# Side-chain choices in a minibinder against ribosomal protein uL23

A surface that mixes hydrophobic and charged groups poses a double problem: a binder must cover the nonpolar side chains without stranding charges away from water or a partner. The site on large ribosomal subunit protein uL23 is such a surface, with leucines and phenylalanines among glutamates, lysines and arginines.

Target sequence: MIREERLLKVLRAPHVSEKASTAMEKSNTIVLKVAKDATKAEIKAAVQKLFEVEVEVVNTLVVKGKVKRHGQRIGRRSDWKKAYVTLKEGQNLDFVGGAE

Starting binder, a helical protein of 94 residues: HHMSKKEREEWKRQLKLQVKLGDRVFDLYNKARRLYEAGDPALEEEYENTLAHYEFKAMILEQHMARNNISAALIERKVAKRQKRKRRKRELQQ

The two are predicted to dock like this:
């Protein structure tokens, strides 16, 4: 059982890119930045609860942060987890539209 | 329009969820503000991530308040009370 407090922490941001826009149009799939330790089950539960939609499948991958060799400080950006969340047919989320 | 007893209990459950979410939104806002005020280039990534996280959670909260007919003023009052207790607790631990 996934605790409500955990579900509030799992989703971190929408991921906006040309590939993400294509995924939504072609396969009803939203792309999100999620907690690095989030499981597919947690992500599915969080999206369904917070956006009140039905999720068909979740696929995840960890994106390695790019290495920066600059000065004395930052050596590289943090790794992050990307989630591809495919919604069941007839479901739609409009939270990314505000960026345009 | 009058809510049934079951509807009011569900409304109360949603209120609690939204207050918890609002509490996190407030924490994210303050963290982003402190990162911005520090002005440290080494913290730029953390600031950007925190701000994006804040904006996303705030959008979710706004949608939930509208959907569940819960006033922003009510959420703000409950969140403010929780934040005051958290600040006082931190001060006592210093």
């Amino acid at each position: 059982m996934i605790r409500e407090e955990r579900l509030l922490k799992v989703l971190r941001a929408p991921h906006v890119s040309e590939k993400a826009s294509t995924a939504m149009e072609k396969s009803n799939t939203i792309v999100l930045k999620v907690a690095k330790d989030a499981t597919k089950a947690e992500i599915k539960a969080a999206v369904q609860k917070l956006f009140e939609v039905e999720v068909e499948v979740v696929n995840t991958l960890v994106v390695k942060g790019k290495v920066k060799r600059h000065g004395q400080r930052i050596g590289r950006r943090s790794d992050w987890k990307k989630a591809y969340v495919t919604l069941k047919e007839g479901q739609n989320l409009d939270f990314v539209g505000g960026a345009e | 329009h009058h809510m049934s007893k079951k509807e009011r209990e569900e409304w109360k459950r949603q209120l609690k969820l939204q207050v918890k979410l609002g509490d996190r939104v407030f924490d994210l806002y303050n963290k982003a503000r402190r990162l911005y005020e520090a002005g440290d280039p080494a913290l730029e990534e953390e600031y950007e991530n925190t701000l994006a996280h804040y904006e996303f959670k705030a959008m979710i909260l706004e949608q939930h308040m509208a959907r569940n007919n819960i006033s922003a003023a009510l959420i703000e009052r409950k969140v403010a009370k929780r934040q005051k207790r958290k600040r006082r607790k931190r001060e006592l631990q210093q």

All structures and binding outcomes described here were computed, not measured. Each trial made one substitution in the incumbent, the best design up to that point, and was compared with it.

## 1. N49H

N49, in the binder's second helix, had no steady contact with the target. Histidine here lowered predicted affinity. The variant could not be placed reliably on the target, and the contacts did not explain the loss.

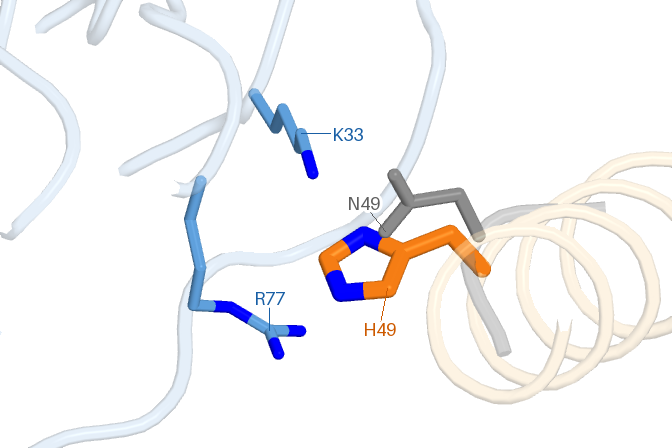
N49H overlaid on the incumbent's pose, with the old side chain gray, the new one orange and target residues K33 and R77 blue. The close-ups each come from a single predicted structure, whose polar contacts are dashed; the description keeps to bonds found in a majority of the models.

## 2. E45I

Binder E45, in helix 2, lay against target R77, formed a salt bridge with it and hydrogen-bonded to the backbone of S78. Isoleucine was predicted to be deleterious. No dependable binding geometry emerged, plausibly because a hydrocarbon side chain can make neither polar interaction.

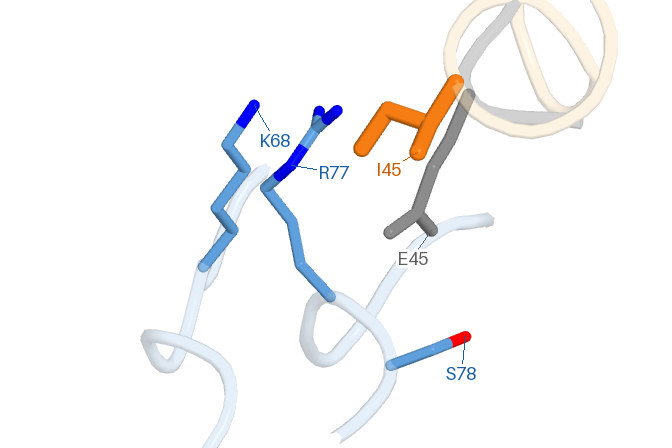
E45I overlaid on the incumbent's pose near target K68, R77 and S78.

## 3. F56V

From helix 2, binder F56 nestled among target L11, R12, A13, P14, F51 and F95. Valine was expected to hurt binding, and the modelled complex became uncertain. Although hydrophobic, valine was probably too short to fill the ring's place.

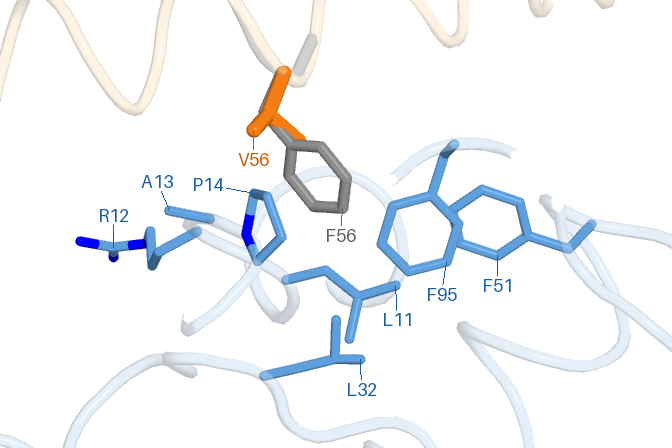
F56V overlaid on the incumbent's pose among target L11, P14, F51 and F95.

## 4. R67G

Binder R67, farther along helix 2, rested against target E52 in a salt bridge. Predicted affinity was lower with glycine. The binding mode was unresolved, but loss of the charge pair was a likely cause.

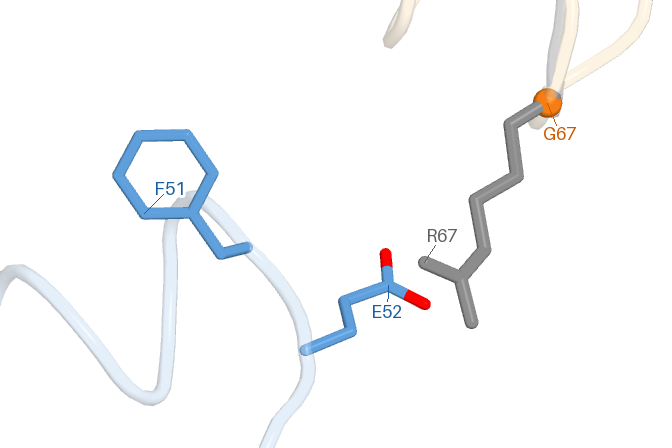
R67G overlaid on the incumbent's pose beside target F51 and E52.

## 5. E45L

Leucine replaced binder E45, the partner of target R77 and S78. The substitution was predicted to be deleterious and gave no trustworthy complex. Leucine suits a helix better than isoleucine does, so their shared outcome pointed to the missing carboxylate. The starting design remained the incumbent.

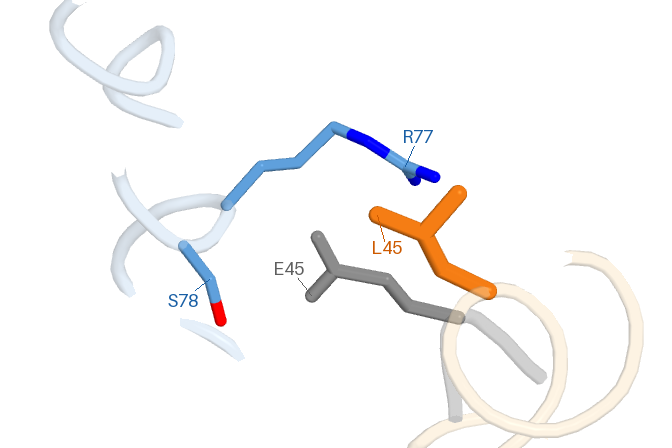
E45L overlaid on the incumbent's pose near target R77 and S78.

## 6. N68H

Binder N68, in helix 2, made no consistent target contact. With histidine, predicted affinity was much higher, and the variant became the incumbent.

H68 lay against target E52 and hydrogen-bonded to it, suggesting that the larger ring reached a partner that asparagine could not hold. Elsewhere, binder K20 gained contact with target L8, while binder H64 lost its packing and backbone hydrogen bond with target L50.

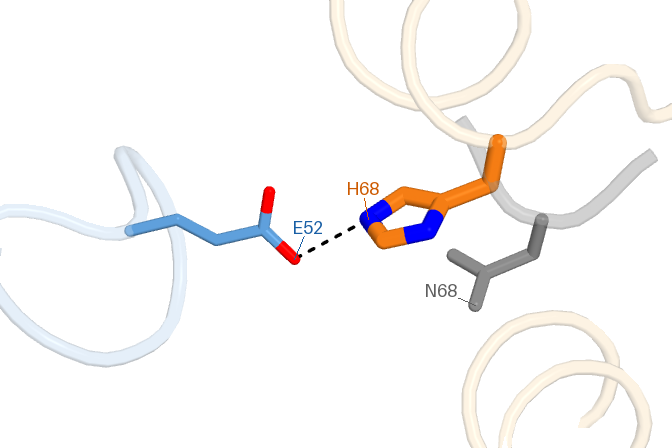
N68H beside target E52.

## 7. R24V

In helix 1, binder R24 pressed against target L8 and K9, bringing its positive charge close to the lysine's. Valine was predicted to be beneficial and was carried forward with H68. V24 only grazed those two residues, so relief from charge repulsion probably outweighed the lost packing.

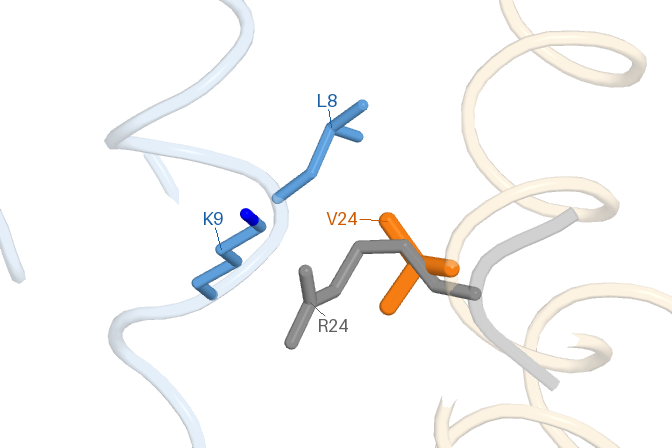
R24V opposite target L8 and K9.

## 8. H64G

In the incumbent, binder H64 of helix 2 only brushed target L50 and E52. Glycine was expected to help, and it joined V24 and H68 in the new incumbent.

G64 made no steady target contact, but binder R67 settled more closely against target E52. Removing a bulky, little-used ring may have made room for this nearby pair, despite glycine's usual cost to helix stability.

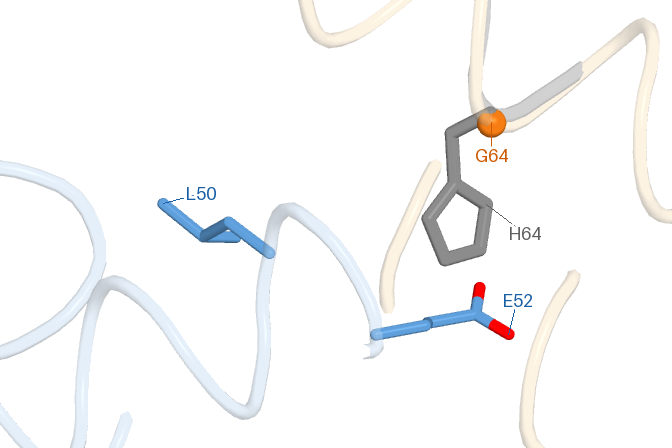
H64G near target L50 and E52.

## 9. F56G

Glycine replaced binder F56, which still touched target L11 through P14, F51 and F95. Predicted affinity was far lower, and no reliable docking arrangement remained. As with valine, the likely cause was an unfilled hydrophobic patch, perhaps compounded here by a more flexible helix.

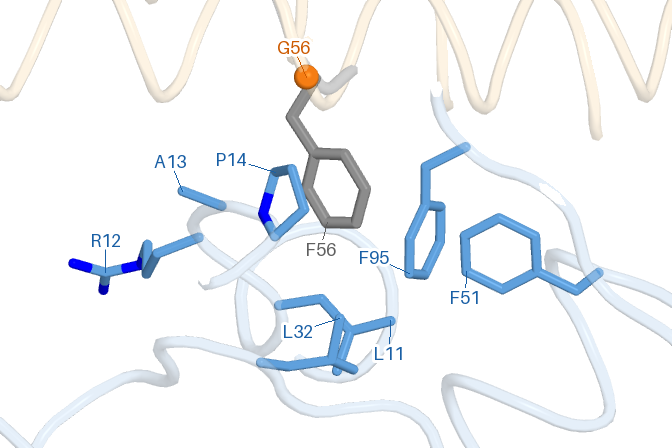
F56G overlaid on the incumbent's pose among target L11, P14, F51 and F95.

## 10. R67I

Binder R67 now hydrogen-bonded to the backbone of target L50, besides its packing and salt bridge with E52. Isoleucine was predicted to be strongly deleterious, and the binder's placement became doubtful. Together with the glycine result, this suggested that the position needed arginine's reach and charged tip, which nonpolar bulk could not replace.

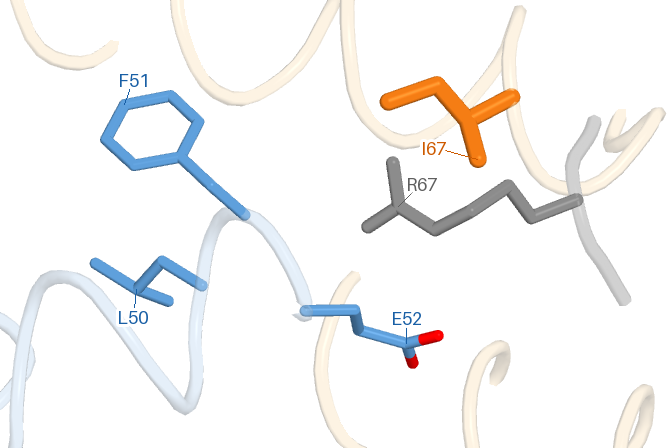
R67I near target L50, F51 and E52.

## 11. K20R

Binder K20, in helix 1, formed salt bridges with target E4 and E5. Arginine was predicted to be neutral and was not retained. R20 paired with E4 alone, so a positive charge near this acidic patch may have mattered more than the exact pairing.

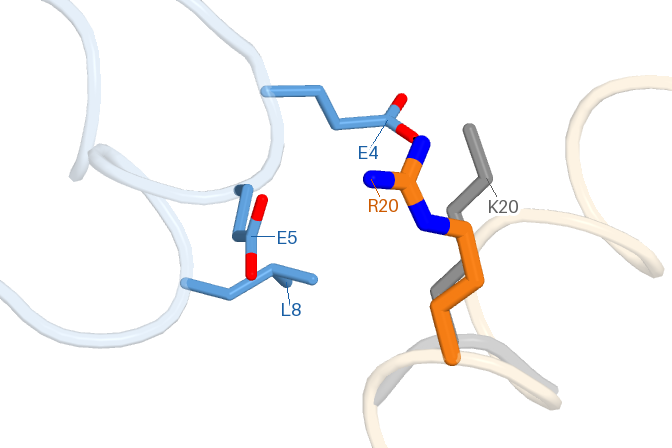
K20R facing target E4, E5 and L8.

## 12. K57Y

From helix 2, binder K57 donated hydrogen bonds to the backbone of target L8 and L11. Tyrosine left predicted affinity about the same, so lysine stayed. Y57 preserved those bonds and added packing against both leucines. Its hydroxyl apparently served as an alternative donor, while the extra contact brought no clear advantage.

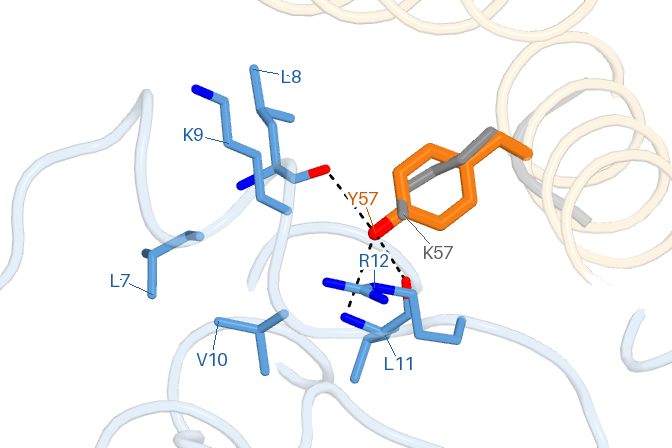
K57Y alongside target residues L7 through R12.

## 13. M59V

Binder M59, in helix 2, leaned on target F95. Valine was expected neither to help nor to hurt, and the incumbent stood. V59 still reached F95, suggesting that a smaller hydrophobic group sufficed.

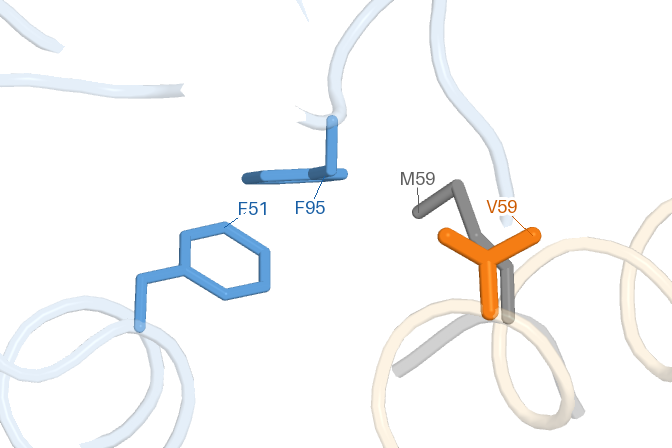
M59V near target F51 and F95.

## 14. Q14N

Binder Q14, in helix 1, made only glancing contact with target E52. Shortening it to asparagine was predicted to be neutral, and glutamine was kept. N14 touched E52 just as lightly, so neither amide seemed to contribute much.

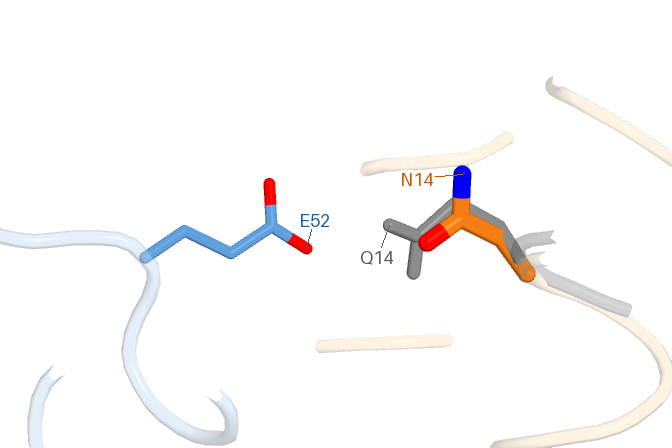
Q14N near target E52.

## 15. E10K

Binder E10, in helix 1, had no regular partner on the target. Predicted affinity was essentially unchanged with lysine, which was not adopted. K10 also lacked steady contacts, probably leaving the reversed charge too distant to matter.

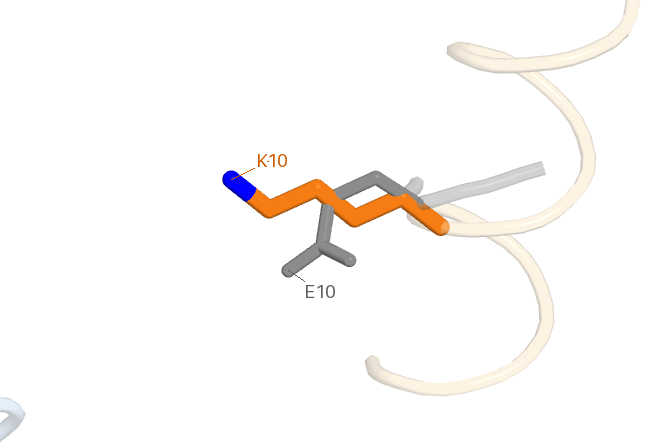
E10K, with no target residue close enough to be drawn.

## 16. F56Y

Tyrosine added a hydroxyl to binder F56, the ring seated against target L11 through P14, F51 and F95. The substitution was expected to hurt greatly, and the complex could not be modelled with confidence. The hydroxyl may have crowded the patch or been buried without a partner. Alongside valine and glycine, it implied a need for both the size and the nonpolar character of phenylalanine.

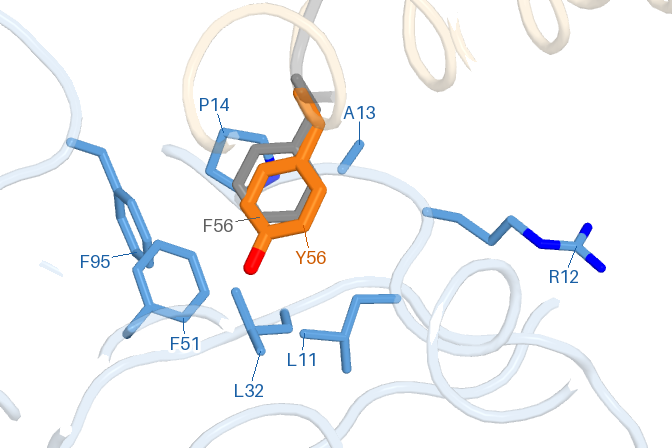
F56Y overlaid on the incumbent's pose among target L11, P14, L32, F51 and F95.

## What the target wants from a binder

The best design carried R24V, H64G and N68H. Its interface was modelled with confidence, and its predicted affinity was far higher than that of the starting binder.

Final sequence: HHMSKKEREEWKRQLKLQVKLGDVVFDLYNKARRLYEAGDPALEEEYENTLAHYEFKAMILEQGMARHNISAALIERKVAKRQKRKRRKRELQQ

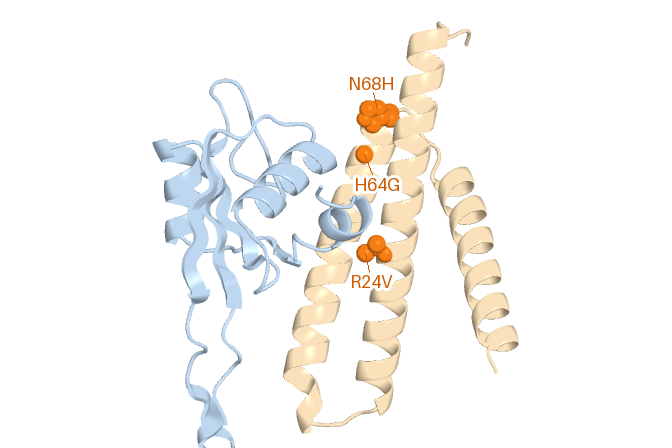
The final complex, with the target pale blue, the binder pale orange and the side chains that differ from the start as orange spheres.

The predictions favored a closely fitted hydrophobic anchor flanked by polar partners. The anchor was binder F56, set against target L11 through P14, F51 and F95. On one flank, glutamate at binder position 45 engaged target R77 and S78. On the other, arginine at 67 and histidine at 68 converged on target E52, with glycine preferred to histidine at nearby binder position 64.

Other binder positions allowed some choice: lysine or arginine at 20, lysine or tyrosine as the hydrogen-bond donor at 57, and methionine or valine at 59. Binder L17, L21, E48, H53 and I60 also contacted the target but were not varied.

The predictions argued against shrinking F56 or giving it a hydroxyl, stripping the charged groups from binder positions 45 and 67, and placing histidine at 49. At binder position 24, next to target K9, they favored a small uncharged side chain over arginine.